# Side-chain changes in a minibinder for a flavin reductase-like protein

Target, a flavin reductase-like domain-containing protein from Actinomycetaceae: MEFTSIPTDKWEWHPSPLPSQITLVTSRGADGALDLAPKSCLAVMAFDPLTVGFACNRGHTTYQNIVRTGEFVVNVLPEGLAPLAWAIIAFQGQERIDASGLTFLESKRVAVPRIAECTAHLECEFDDAVAFESGEAFVYGRVLAADILSEAVGAGERGYRLLDPCFYLDGGWAGMGAAKRPEA

Starting binder, 64 residues: DEEEELEEEAQEFADIFKAFFNELKEEKGAELENILENPKLGFDKVEKEMDPETVRKIIRYLMI

Modelled complex:
Amino acid sequence: MEFTSIPTDKWEWHPSPLPSQITLVTSRGADGALDLAPKSCLAVMAFDPLTVGFACNRGHTTYQNIVRTGEFVVNVLPEGLAPLAWAIIAFQGQERIDASGLTFLESKRVAVPRIAECTAHLECEFDDAVAFESGEAFVYGRVLAADILSEAVGAGERGYRLLDPCFYLDGGWAGMGAAKRPEA
Amino acid sequence: DEEEELEEEAQEFADIFKAFFNELKEEKGAELENILENPKLGFDKVEKEMDPETVRKIIRYLMI
């Protein structure tokens, strides 16, 4: 196999070797206004307590809401809804909420709603953010409550097909392949 | 300056896409199912109006 060098500044290389999970992040402004934003870079940071984070532009409403109010929900985006996520990025504020047609459900531990059409929900308390000179931050929070689509519980490998997570890739998305385990 | 230019390009993207979305709404309604059944949500049209590499940058910018 042969390898080609690729640039590392202003990362826009495709095909990218760095897919990342897409989620819909909900948050509220200080005035209670609901914000809905697709975010392309979810990661797990710690396991006890469960702590998750994502790359977030510090100039965007999502960042400002989270740092000000201390709460957000990570809604796992099923691949079947990826077209919706791409459609709504053209809209902002209440117009985005209206265009989405999504159903918002009351959360258990935070004042920020969950999205009924998503297959899993992580209700988060903001912990901190690591800011970068390029203008984004990695925002993370502790997961106070979590749920998943009930049909996925105990479904083995089919559980991942039911949760249907999808991954950002070069301005588009990719679905999850078959879940595999090493054989003993 | 680069940030201002990117914001202007993102607004152009949004204007083109909203025009397509409004046309789809007029023809088939603005229901979630219509969006999901039409995976080309105006992106082909946007890429005819805007450079495809620019469109990729805008999408990343709007998703972080």

The site centres on the target helix from P83 to A90, followed by F91 and E95. Binder helices 1 to 3 lie against this stretch, while helix 4 and the C-terminus reach toward target P38, K39, S40, N57 and Y168. All structures and binding effects here are computed, and none has been checked by experiment.

Each candidate is compared with the baseline, the best design up to that point. Changes always refer to binder residues.

## Helix 1 against target I89 to E95

As a result of K18G, predicted affinity decreases. Binder K18 rests against target F91 and forms a salt bridge with E95, whereas glycine only grazes A90 and F91. Losing both the charge pair and the lysine's aliphatic stem probably explains the drop, and glycine also tends to destabilize helices. The baseline keeps K18.

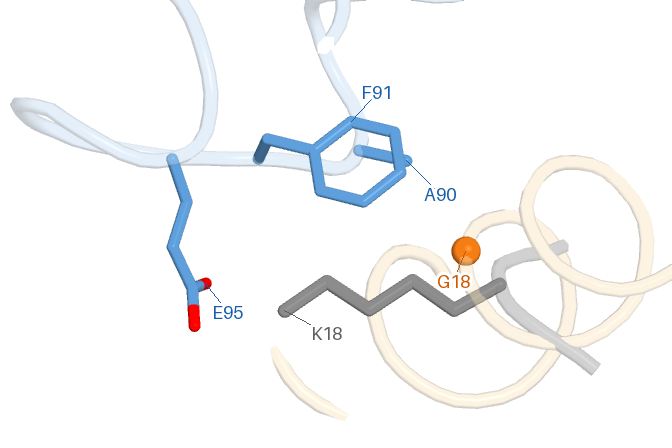
K18G beside target A90, F91 and E95, with the old side chain gray, the new one orange and target residues blue. Throughout, dashed lines are the polar contacts of just the one model drawn; the text follows the consensus of the predictions, so the two can differ.

Following F13G and F17T together, the target is expected to be bound far more weakly than by the baseline. Binder F13 covers target I89 and A90, and F17 covers A87, A90 and F91. Without the two rings, the candidate has no reliable modelled placement. Too little hydrophobic surface is the likely cause, though this pair cannot show which change matters more. Both are dropped.

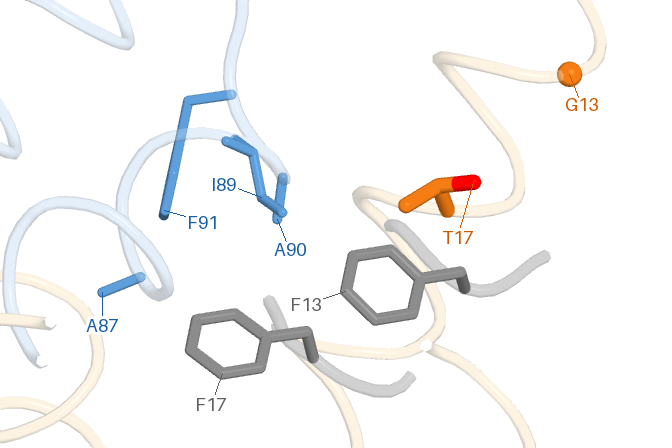
F13G and F17T laid onto the earlier design's pose, near target A87, I89, A90 and F91.

## Helix 4 and the C-terminus

With I59L, the binder appears in the model to hold the target less tightly. Isoleucine in helix 4 touches target W86, I89 and G171, while leucine reaches only W86 and G171. The two are equally large and similarly hydrophobic, so the position of the branch presumably matters. I59 stays.

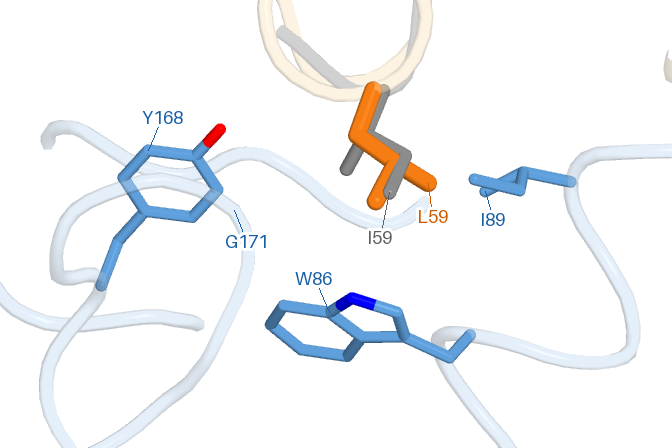
I59L among target W86, I89, Y168 and G171.

The computed binding call for I64E is a loss. The binder's last residue hydrogen-bonds through its backbone to target K39, H60 and N57. Glutamate keeps the K39 and H60 bonds, loses the one to N57, and puts a negative charge near target E136. The missing bond and the repulsion could each contribute, and the change is discarded.

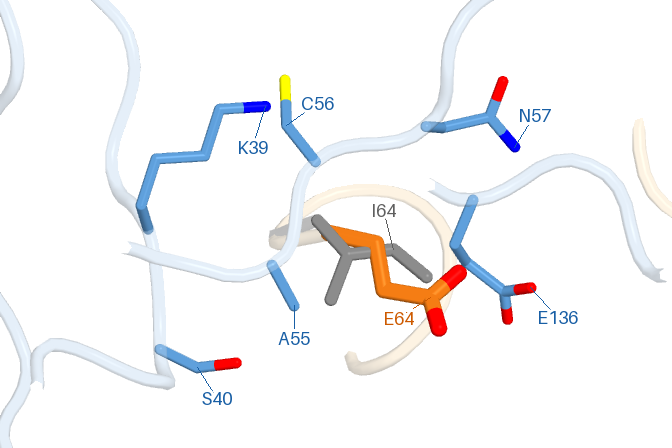
I64E with target K39, S40, A55, C56, N57 and E136.

## Helices 1 and 3 along target W86 to F91

As a result of F17L, modelled affinity increases. The phenylalanine touches target A87, A90 and F91, while leucine touches only A90. Elsewhere, binder K18 gains contact with A90 as F13 loses it, and binder R56 gains a hydrogen bond to target H14. A smaller hydrophobic residue may let the helix settle more comfortably, but the contacts offer no clear explanation. F17L enters the baseline.

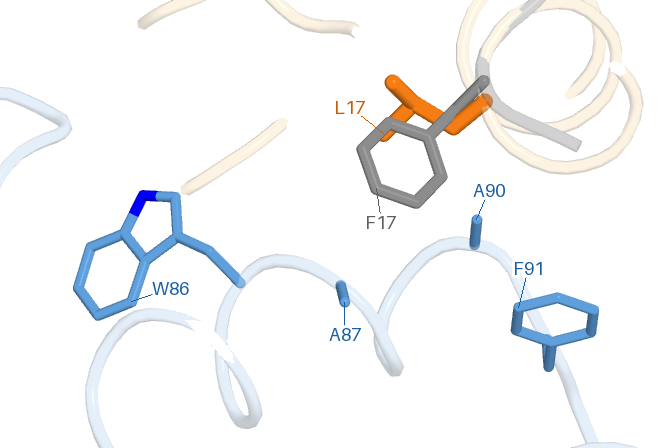
F17L beside target W86, A87, A90 and F91.

Following F13E, the target is predicted to be bound much more weakly than by the baseline. The ring of F13 sits on target I89, and with glutamate there, no dependable complex emerges. A carboxylate is costly to bury against an aliphatic side chain. This also suggests that removing F13 could account for the earlier F13G and F17T result. F13 remains.

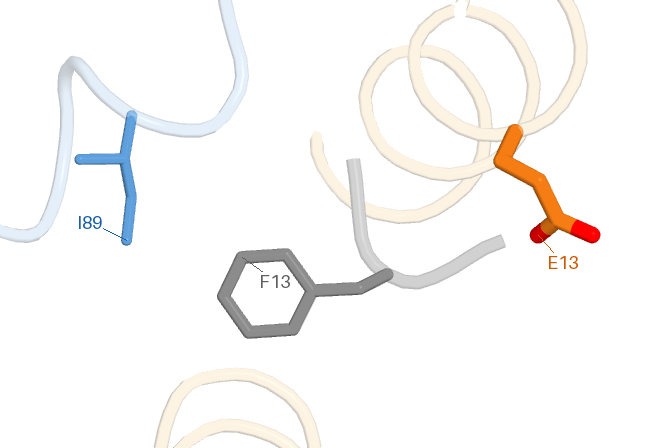
F13E laid onto the earlier design's pose, next to target I89.

With F43Y, the binder looks set to bind more tightly, according to the prediction. This helix 3 ring already lies against target W86. Tyrosine preserves that contact and adds a hydrogen bond to the W86 backbone. The hydroxyl probably helps because it finds a polar partner without costing any aromatic packing. The baseline now carries F17L and F43Y.

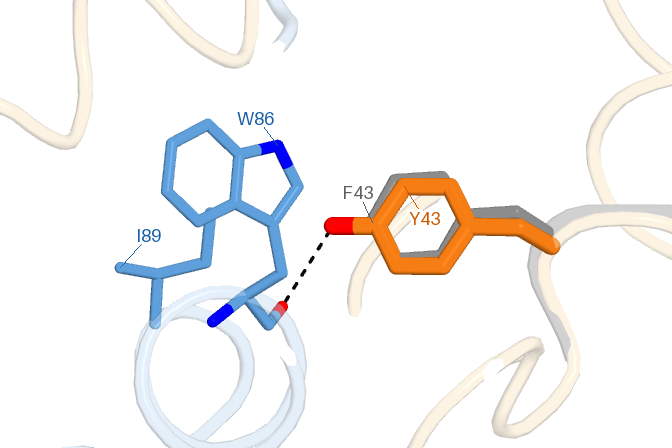
F43Y with target W86 and I89.

## Helix 4 and the two chain ends

The predicted binding call for I64T is essentially no change. In this baseline, the backbone of I64 bonds to target K39 and H60. Threonine bonds to K39 and N57 instead, and binder Y61 picks up contact with H60. Binder R60 loses a hydrogen bond to target S40, and binder L36 loses touch with target L81. These exchanges seem to balance, so I64 stays.

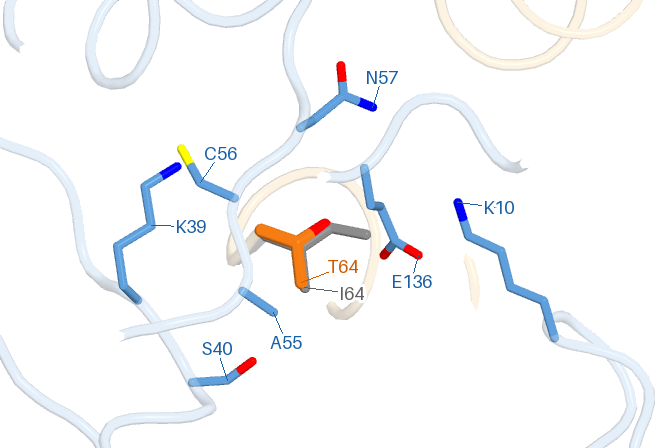
I64T with target K10, K39, S40, A55, C56, N57 and E136.

As a result of E53R, computed affinity holds about level. Neither glutamate nor arginine makes a lasting target contact from this helix 4 position, which is probably why reversing the charge matters so little. The change is not kept.

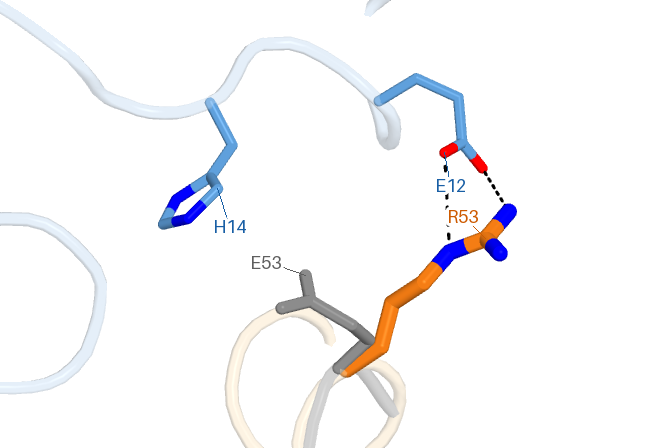
E53R near target E12 and H14.

Following M63F, the target is expected to be bound about as well as by the baseline. Methionine sits among target P38, W86, I89 and Y168, with its backbone hydrogen-bonded to S40. Phenylalanine retains all of this and also presses against I22, S40 and A85. Meanwhile, binder I59 trades target I89 for Y168, and binder F21 loses target A99. The pocket accommodates the ring, but the extra contacts bring no clear benefit, and the baseline keeps methionine.

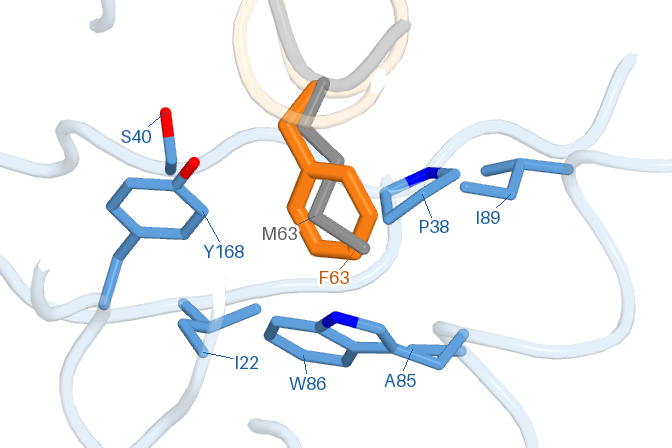
M63F among target I22, P38, S40, A85, W86, I89 and Y168.

With D1S and K57R together, the binder appears to bind just as tightly in the model. Position 1 has no persistent target contact either way. In helix 4, K57 touches target W11, whereas arginine forms a salt bridge with E12. Binder E2 also pairs with target K10, but binder L6, R60 and Y61 lose contact with W11. The new charge pairs may simply offset the lost packing. Neither change is adopted.

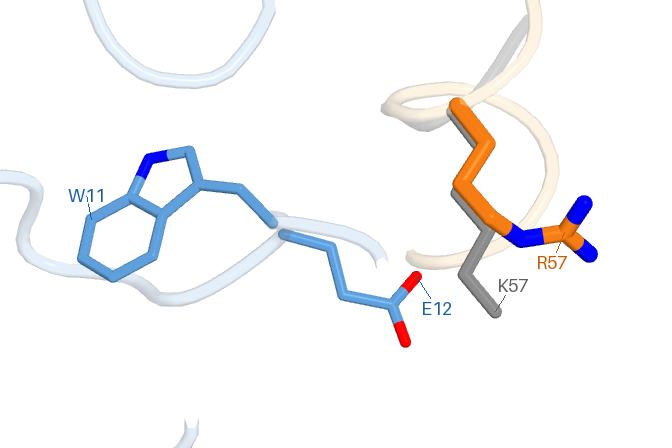
K57R beside target W11 and E12.

## Target F91 and the pocket beside W86

The computed binding call for N22Y combined with M63F is a large gain. N22 in helix 1 has no stable contact, but tyrosine lies against target F91 and hydrogen-bonds to E95, suiting both the aromatic surface and the acid beside it. F63 fills its pocket as before. Binder K18 adds packing against E95, binder F21 reaches target A90, and binder E3 bonds to target N57, while F21 loses A99 and binder L32 loses target L81 and L84.

Since M63F alone makes little difference on the same baseline, N22Y is the likely driver. It is never tried alone, however, so the two may cooperate. Both join the baseline.

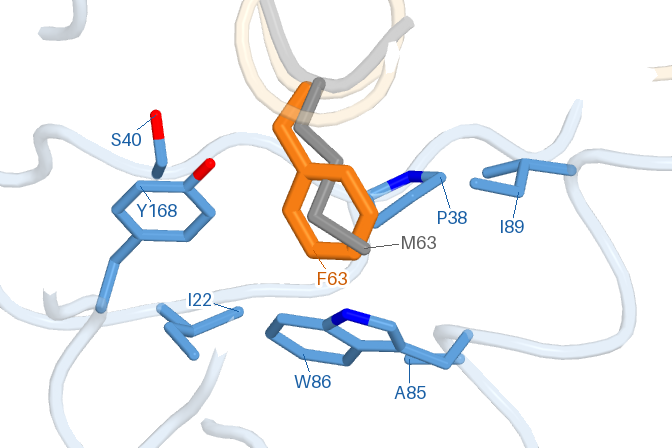
M63F surrounded by target I22, P38, S40, A85, W86, I89 and Y168.

As a result of F21I, predicted affinity falls sharply. F21 in helix 1 spans target A87, A90 and F91, and isoleucine misses A90. Binder L32 also loses F91, binder E33 loses target G101, and the bond from E3 to N57 disappears. Such scattered losses suggest that the broad ring helps seat the whole binder. F21 is retained.

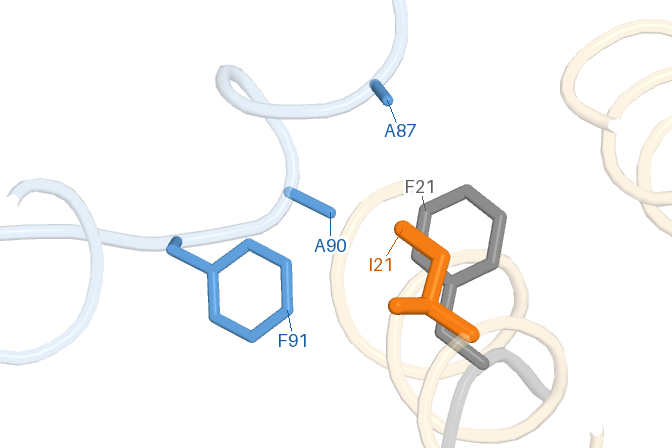
F21I against target A87, A90 and F91.

## The C-terminal contacts with target Y168 and N57

Following R60Q and I64E together, the target is predicted to be bound about as well as by the baseline. Glutamine keeps the backbone hydrogen bond from position 60 to target Y168 but gives up arginine's packing there. E64 again sits near the like charge of target E136, yet this time the backbone bonds to K39, H60 and N57 all survive. That may be why glutamate is tolerated here, although R60Q and the newer baseline complicate the comparison. Neither change is carried forward.

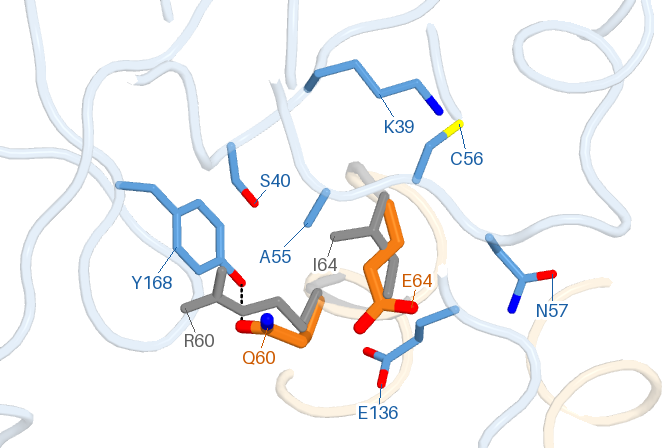
R60Q and I64E with target K39, S40, A55, C56, N57, E136 and Y168.

## Helices 1 and 3 around target A87 and A90

With A14S, the modelled binder seems to hold the target just as tightly. Both alanine and serine touch target A90 from helix 1. Serine is apparently small enough to fit, but its hydroxyl finds no target partner. A14 stays.

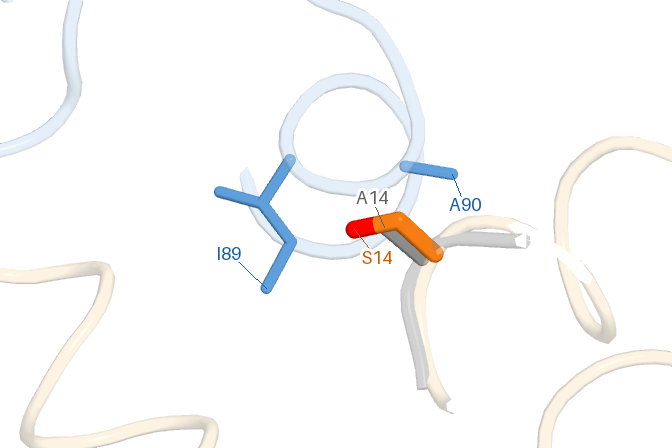
A14S next to target I89 and A90.

The predicted binding call for P39Y is a large loss. Proline in helix 3 nestles against target P83 and A87. Tyrosine leaves P83, touches L84, A87 and F91, and hydrogen-bonds to the A99 backbone. However, binder F21 loses A87 and A90, and E3 loses its bond to N57. The bulky ring probably displaces F21, and replacing proline may also alter the local backbone. The change is rejected.

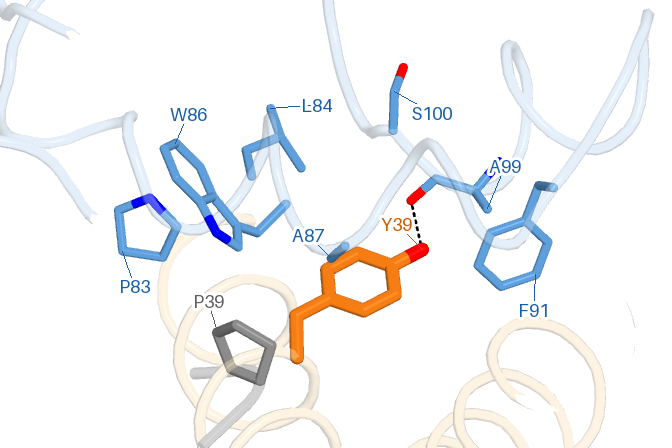
P39Y with target P83, L84, W86, A87, F91, A99 and S100.

## The resulting interface

The best design overall carries F17L, N22Y, F43Y and M63F. It is predicted to bind far better than the starting design, and its interface is modelled with confidence.

Final binder: DEEEELEEEAQEFADILKAFFYELKEEKGAELENILENPKLGYDKVEKEMDPETVRKIIRYLFI

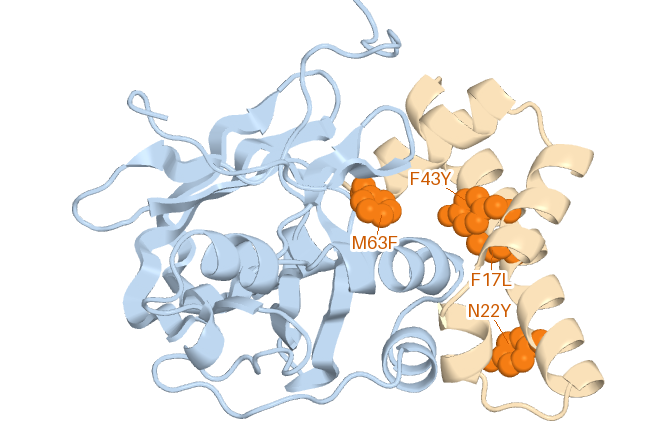
The whole final complex, with the target pale blue, the binder pale orange and side chains that differ from the start as orange spheres.

The predictions favor a fitted hydrophobic surface along target W86 to F91. On the binder, that means phenylalanine at 13 against I89, phenylalanine at 21 across A87, A90 and F91, and leucine over phenylalanine at 17. Proline suits 39, isoleucine is preferred to leucine at 59, and alanine or serine fits at 14.

They also favor side chains that combine packing with a polar bond: Y43 at target W86, and K18 and probably Y22 at target F91 and E95. The pocket around binder position 63 accepts methionine or phenylalanine, with phenylalanine present in the best combination. Position 64 works mainly through its backbone and takes isoleucine or threonine, while the charge changes tried at 1 and 53 make little difference.

The changes to avoid, by these predictions, are a charge or probably glycine at 13, glycine at 18, isoleucine at 21 and a bulky ring at 39. Glutamate at 64, near target E136, is neutral at best. New contacts look useful only when the existing hydrophobic face stays seated.